# Substitutions in a minibinder against a Rhynchospora protein

The target is a pectinesterase inhibitor domain-containing protein from Rhynchospora.

Target sequence: MGSLRPLLYYVILLSYHPFSSFAVASNVDKVCQNMKSGHVTRKDCYSVINTDPRSHSADLHGIAIISADIAIKTATSLIPDVNKFFKASSDPNHQKARQKCLQACTDVIPKLNGAAESIKSKNYVQARNVFVEAFIVPKMCFDPTENYPPLWALIERFTTVVYVAIEVSDLVHG

Starting binder: DAERLFRRVRELFRRYRARAAQAGNDRDAKGPIVKDLIDEFYRALNSSKISEEERRAITFRFFVAADVLLNL

Predicted structure:
Amino acid sequence: MGSLRPLLYYVILLSYHPFSSFAVASNVDKVCQNMKSGHVTRKDCYSVINTDPRSHSADLHGIAIISADIAIKTATSLIPDVNKFFKASSDPNHQKARQKCLQACTDVIPKLNGAAESIKSKNYVQARNVFVEAFIVPKMCFDPTENYPPLWALIERFTTVVYVAIEVSDLVHG
Amino acid sequence: DAERLFRRVRELFRRYRARAAQAGNDRDAKGPIVKDLIDEFYRALNSSKISEEERRAITFRFFVAADVLLNL
């Protein structure tokens, strides 16, 4: 009389294995698996959206709101990070580039707030168009005369986050 | 090589400037056009073997030109 209980326990444990949970399609998966960009990978999309734990249970509208919130947070933290970078610089010729970069980062914040308001009103086309502007505006931070790999990395993180917001806005609009 | 990439990027802007001109003042049409341009740029950039200095320089010039196109 071999007990079926150990085998049943094993089958139950296998049913709760992470594979079963992983197979459930989420709205994050709908967004990130449909990334067609040459700029943003699927891995980048997940790493951005998953920073907000609300994403795990959000509908597509909620993910659009979350993507805008992440972009605003990233832009808001970027100004102090750029200041810290230039404050640590020993090259006095970088003050003009600093001013242009900080101005560009500051100017993008009201644009991103406007895009977030458009999402709340379900105007995803307007939000996407503003995110495209926000993707481009920090161009002064890329000035090759500065040639700062750490500054480049800061701005690349921001443009990745904004591009996710572009893709989410397009996908939610349909 | 960098020269081939620069020629490809100039060709991208020529094609997308023509598309943007055809869209006229339709703001809803310009967003997708500029997004497609960004996508093609990064595909070209990421498939090219260039130095990091060259990559940063062409990326800077791309964003400057894309800003002009967006505001036409």

All structures and binding changes described here come from computation rather than experiment.

## 1. F60Q

Each variant is compared with the reference, the best design so far, initially the starting binder. Phe60, in the binder's third helix, rests against the target's Phe142, Asp143 and Pro144.

For the F60Q variant, the predicted strength of binding persists, and the reference is unchanged. Glutamine keeps only the Phe142 contact, which suggests that an aromatic ring is dispensable here.

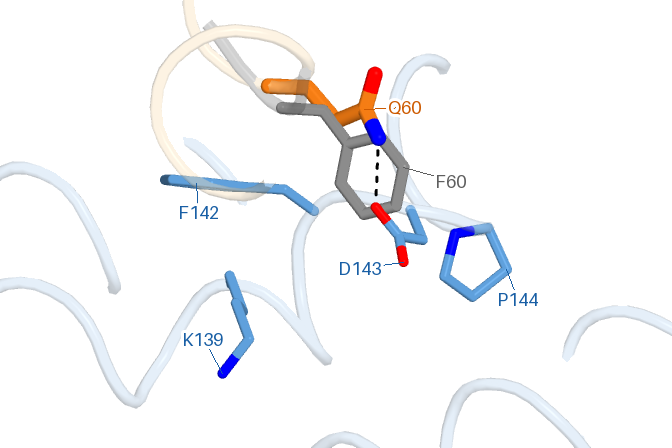
F60Q, with the old side chain in gray, the new one in orange, and target residues Lys139 and Phe142 to Pro144 in blue. Throughout, dashed lines are the polar contacts of just the one model drawn; the discussion ignores those that don't recur across predictions.

## 2. V64A

The binder's Val64, a turn farther along, only grazes the target's Lys139.

V64A has essentially no effect on modelled binding and is not retained. Alanine grazes the same lysine, so valine's extra methyl groups appear to contribute little.

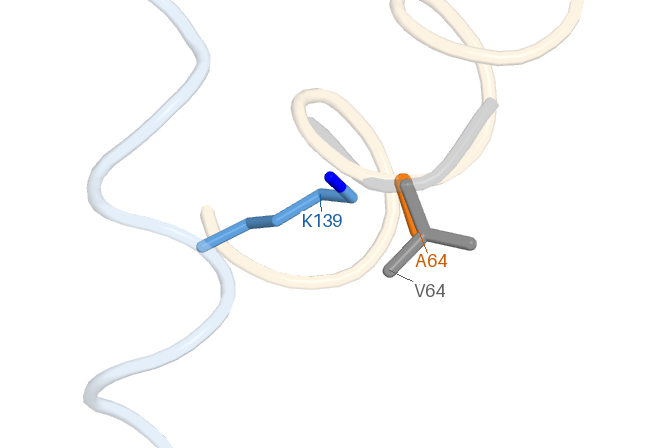
V64A beside the target's Lys139.

## 3. V34P

Val34, in the binder's second helix, lies against the target's Val132.

Relative to the reference, V34P is predicted to make a much poorer binder. No reliable bound arrangement emerges. Proline lacks the amide hydrogen needed for helical hydrogen bonding and probably distorts this helix.

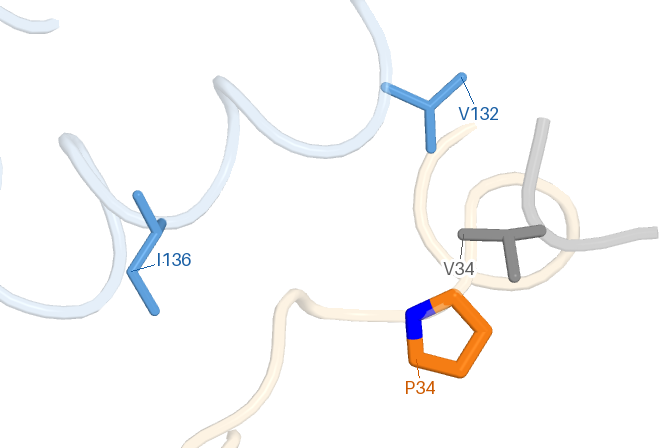
V34P near the target's Val132 and Ile136.

## 4. Y42T

Tyr42, also in the binder's second helix, covers the target's Gly38, His39 and Phe135.

Per the model, Y42T probably impairs recognition of the target. Threonine still meets Gly38 and His39 but loses Phe135, and packing shifts elsewhere. It is likely too short to replace the ring.

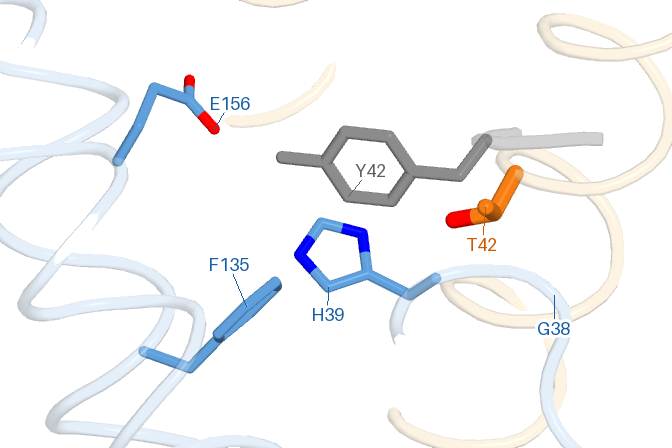
Y42T with the target's Gly38, His39, Phe135 and Glu156.

## 5. K35Y and R43F

In the binder's second helix, Lys35 touches the target's Ile166 and forms a salt bridge with Glu167, while Arg43 brushes the target's Lys36 and Gly38.

For this double variant, the computed strength of binding falls. Tyr35 meets the target's Val132, Tyr163 and Ile166 and hydrogen-bonds to Glu167, while Phe43 skims Gly38. Losing the salt bridge may outweigh the added packing, but neither substitution is tested alone.

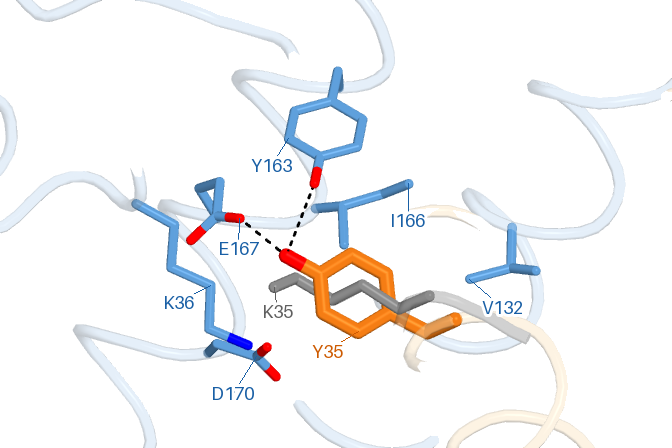
K35Y among the target's Val132, Tyr163, Ile166 and Glu167.

## 6. I38K

The binder's Ile38 sits against two aromatic target residues, Phe135 and Tyr163.

When introduced into this binder, I38K severely impairs predicted binding. The model cannot place the variant with confidence, plausibly because burying a charge on this hydrophobic surface is costly.

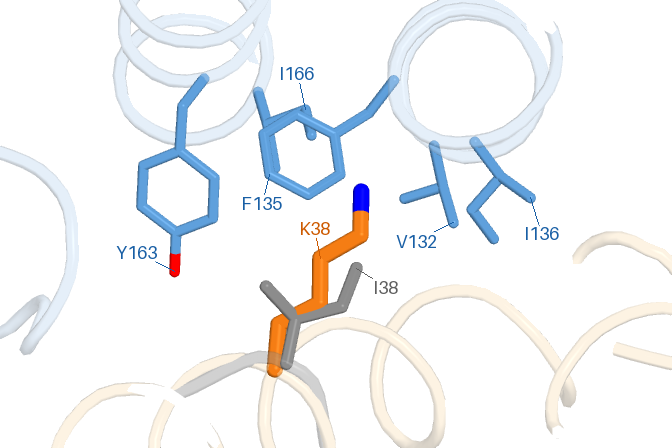
I38K, overlaid on the reference pose, near the target's Phe135, Ile136 and Tyr163.

## 7. Y42L

Leucine replaces the binder's Tyr42, the ring that spans the target's Gly38, His39 and Phe135.

Against the reference, Y42L is predicted to give a poorer binder. Leucine touches the target's Gly38, His39 and Tyr163 but, like threonine, misses Phe135. New salt bridges elsewhere do not compensate. Hydrophobicity alone seems insufficient without the ring's reach.

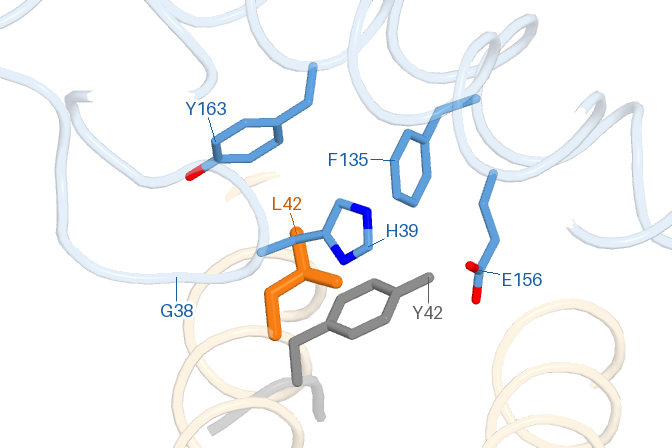
Y42L with the target's Gly38, His39, Phe135 and Tyr163.

## 8. L70Y

Leu70, near the end of the binder's third helix, leans on the target's Glu133.

In the model, L70Y probably leaves recognition intact, and it is not carried forward. Tyrosine keeps that contact and adds a hydrogen bond to the backbone of the target's Asn129. The site apparently accommodates a larger neutral residue without rewarding it.

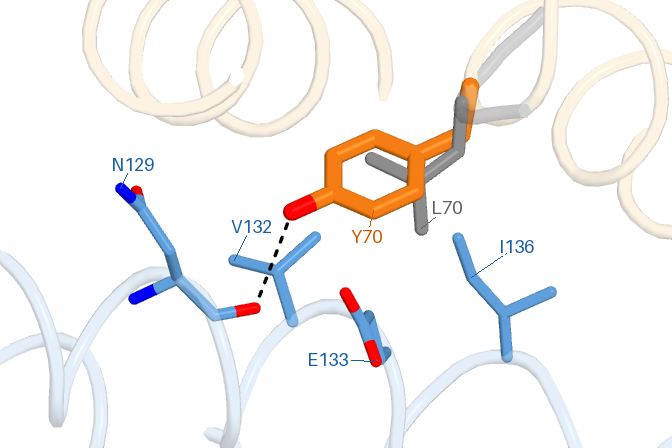
L70Y near the target's Asn129 and Glu133.

## 9. F63R and V64I

The binder's Phe63 nestles among the target's Phe135, Ile136, Lys139 and Phe142, while its neighbor Val64 just reaches Lys139.

For this pair, the predicted strength of binding shrinks sharply, and no dependable complex results. Arginine would bring positive charge into a largely nonpolar site beside a lysine. That is the likelier cause, although the substitutions are not separated.

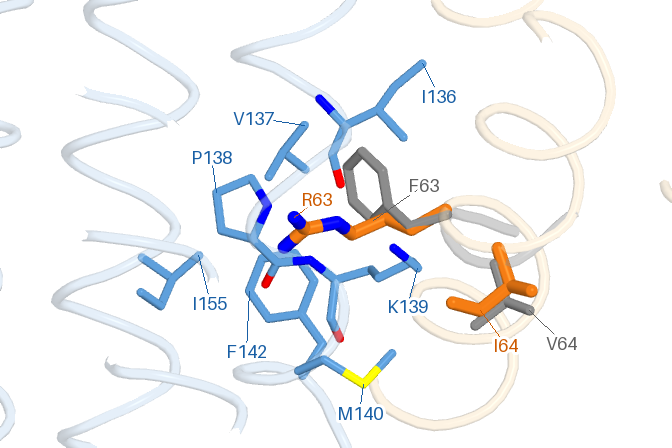
F63R and V64I, overlaid on the reference pose, near the target's Ile136, Lys139, Met140 and Phe142.

## 10. R27I and D39W

In the binder's second helix, Arg27 makes a backbone hydrogen bond with the target's Asn129 and a salt bridge with Glu133. The binder's Asp39 hydrogen-bonds to the target's Tyr163, close to the like-charged Glu167.

Together, these substitutions greatly impair modelled binding, leaving the binder's placement uncertain. Both remove polar side chains, and this variant alone cannot apportion the loss.

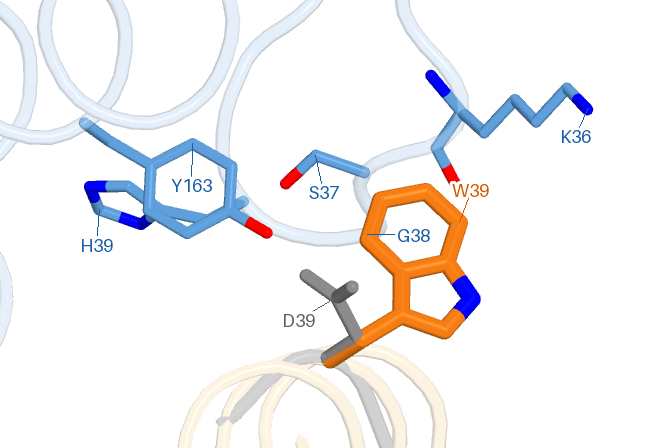
D39W in the double variant, overlaid on the reference pose, near the target's Lys36 to His39 and Tyr163.

## 11. D39W

Here only the binder's Asp39, the hydrogen-bond partner of the target's Tyr163, is replaced.

D39W alone is predicted to leave a far poorer binder, again without a trustworthy pose. It suffices to explain the previous loss, so the effect of R27I remains unknown. The lost hydrogen bond and tryptophan's bulk probably outweigh any relief of charge repulsion.

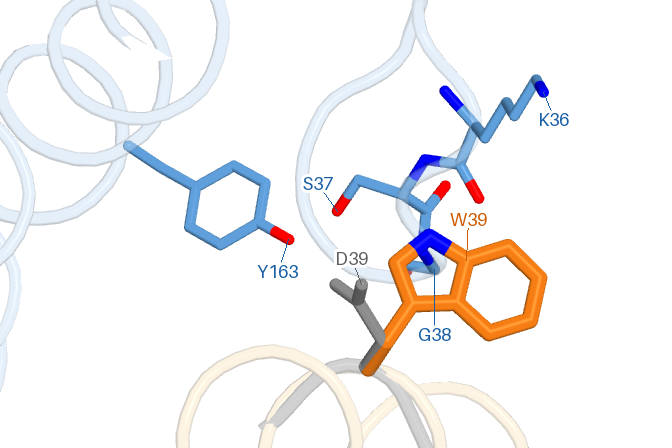
D39W, overlaid on the reference pose, near the target's Lys36 to Gly38 and Tyr163.

## 12. D67M

Asp67, in the binder's third helix, touches the target's Ile136 and forms a salt bridge with Lys139.

Per the model, D67M probably enhances recognition, and this variant becomes the reference. Methionine lies against the target's Ile136 and Met140, while the binder's Leu72 takes over from Leu70 against Glu133. Nonpolar packing seems worth more here than the salt bridge, perhaps because water competes for exposed charges.

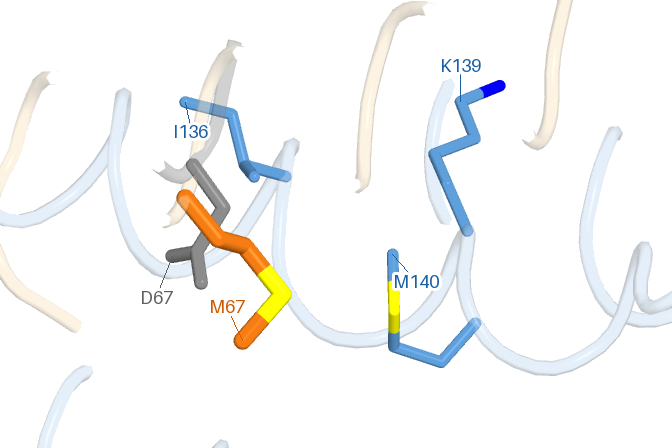
D67M with the target's Ile136, Lys139 and Met140.

## 13. L5T

Leu5, in the binder's first helix, has no lasting contact with the target.

For the L5T variant, the expected strength of binding holds steady, and the reference stands. Threonine likewise stays clear of the target, which probably explains the indifference.

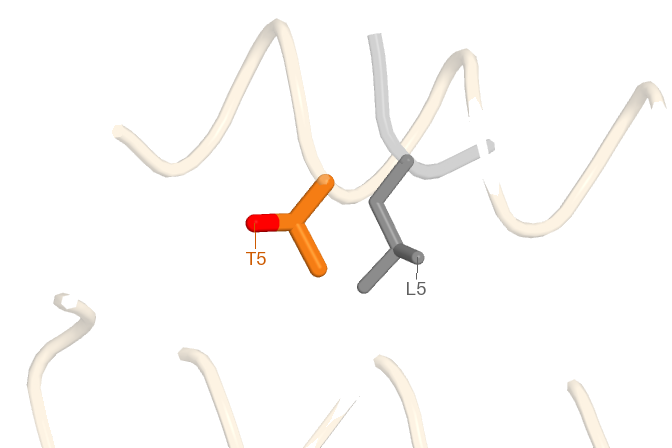
L5T, with no target residue close enough to draw.

## 14. R56S

In the reference, Arg56 of the binder's third helix lies against the target's Trp152.

Introducing R56S drastically impairs predicted binding, and no convincing complex is found. Arginine's long, positively charged side chain suits an aromatic face, which serine is probably too short to reach.

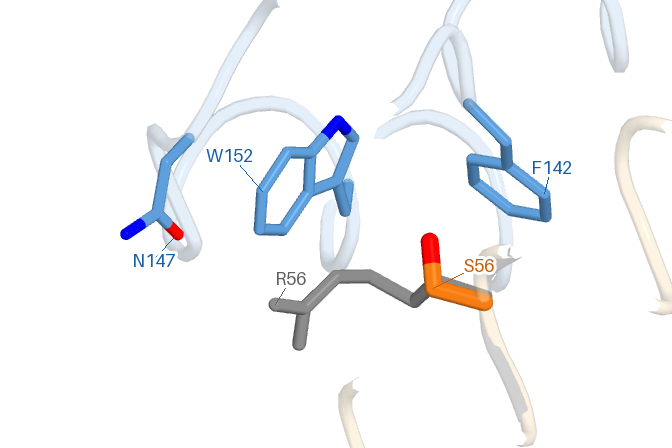
R56S, overlaid on the reference pose, near the target's Phe142, Asn147 and Trp152.

## 15. N46D

Asn46, late in the binder's second helix, now makes only glancing contact with the target's Gly38.

Against the reference, N46D is predicted to give a better binder, and it is retained. Aspartate hydrogen-bonds to the target's His39, and the binder's Lys35 gains a hydrogen bond to Tyr163. A carboxylate is a strong acceptor for histidine and may secure this end of the helix.

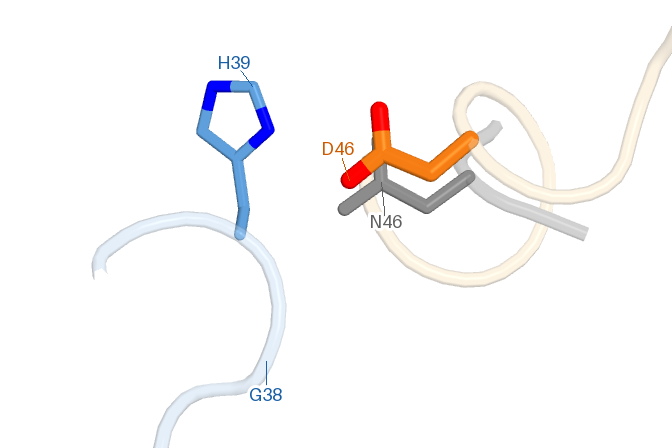
N46D beside the target's Gly38 and His39.

## 16. F63A

The binder's Phe63, this time replaced alone, contacts the target's Phe135, Ile136 and Lys139.

The model indicates that F63A profoundly impairs recognition, with no well-defined pose. Alanine presumably leaves a cavity. Both variants lacking this ring fare badly, consistent with its serving as a hydrophobic anchor.

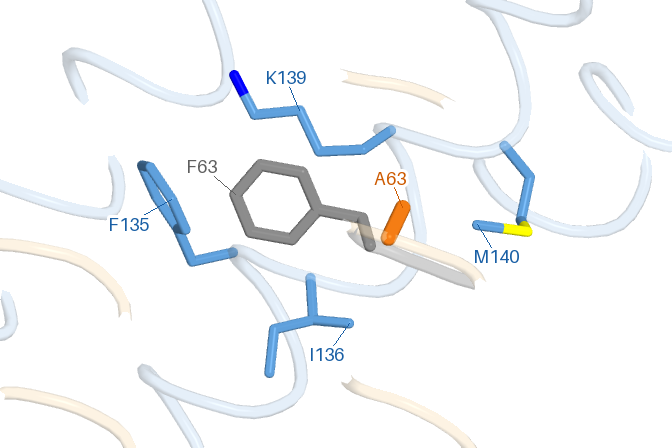
F63A, overlaid on the reference pose, near the target's Phe135, Ile136, Lys139 and Met140.

## 17. G31S and V64R

Gly31, in the binder's second helix, lightly touches the target's Asn129 and Val132. The binder's Val64 now rests on the target's Met140.

For this double variant, the predicted strength of binding grows, and both substitutions enter the reference. Ser31 hydrogen-bonds to the target's Arg128 and Asn129, while Arg64 keeps the Met140 contact. The binder's Asp28 also gains contact with the target's Val125, as Val34 leaves Val132. Serine's hydroxyl offers a plausible explanation, but neither substitution can be credited individually.

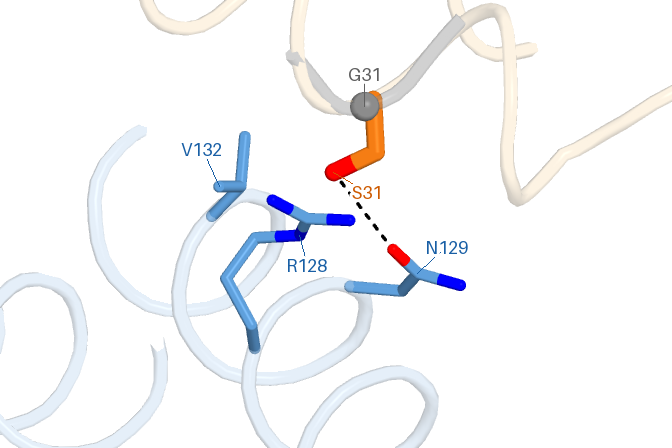
G31S with the target's Arg128, Asn129 and Val132.

## 18. L70D

The binder's Leu70 now only skirts the target's Val132, Glu133 and Ile136.

In this binder, L70D markedly impairs computed binding. Aspartate makes no stable target contact, and the binder shifts, losing its contact with the target's Val125 and bringing its own Lys35 near the like-charged Arg128. Since neutral tyrosine is tolerated in an earlier design, repulsion from Glu133 may be responsible.

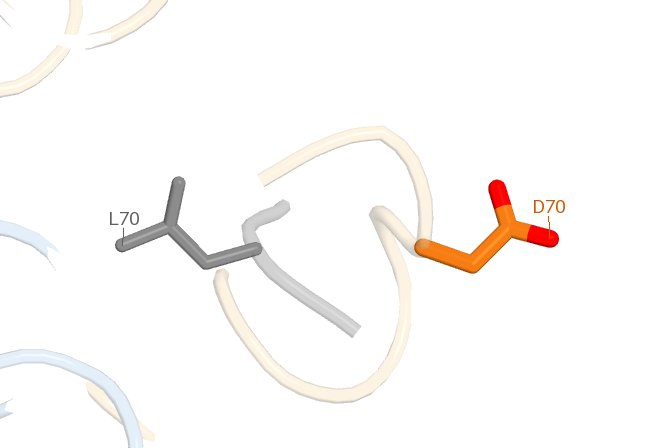
L70D, with the previous binder overlaid on the new pose and no target residue close enough to draw.

## The final design

The best design is variant 17, combining G31S, N46D, V64R and D67M. Its interface is confidently modelled, and it is predicted to bind far better than the starting binder.

Final binder: DAERLFRRVRELFRRYRARAAQAGNDRDAKSPIVKDLIDEFYRALDSSKISEEERRAITFRFFRAAMVLLNL

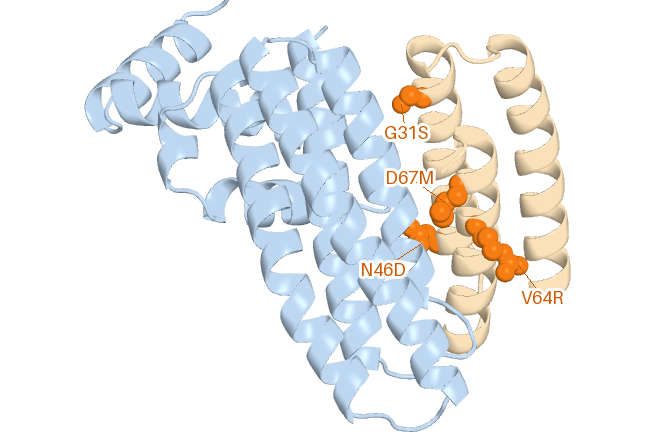
The final complex, with the target in pale blue, the binder in pale orange, and side chains that differ from the start as orange spheres.

## What the target wants from a binder

The predictions favor nonpolar coverage of the target's Phe135, Ile136 and Met140. On the binder, this means an aliphatic residue at 38, aromatic rings at 42 and 63, and methionine rather than aspartate at 67.

Around this core, they favor the binder's Arg56 against the target's Trp152, Asp39 paired with Tyr163, and Asp46 paired with His39. Lysine at binder position 35 and serine at 31 also appear suitable, though the evidence comes from double variants. Binder positions 5, 60 and 64 tolerate some change.

The predictions argue against proline at binder position 34, charge at 38 and probably 63, small side chains at 42, 56 or 63, tryptophan at 39, and an acidic residue at 70 near the target's Glu133.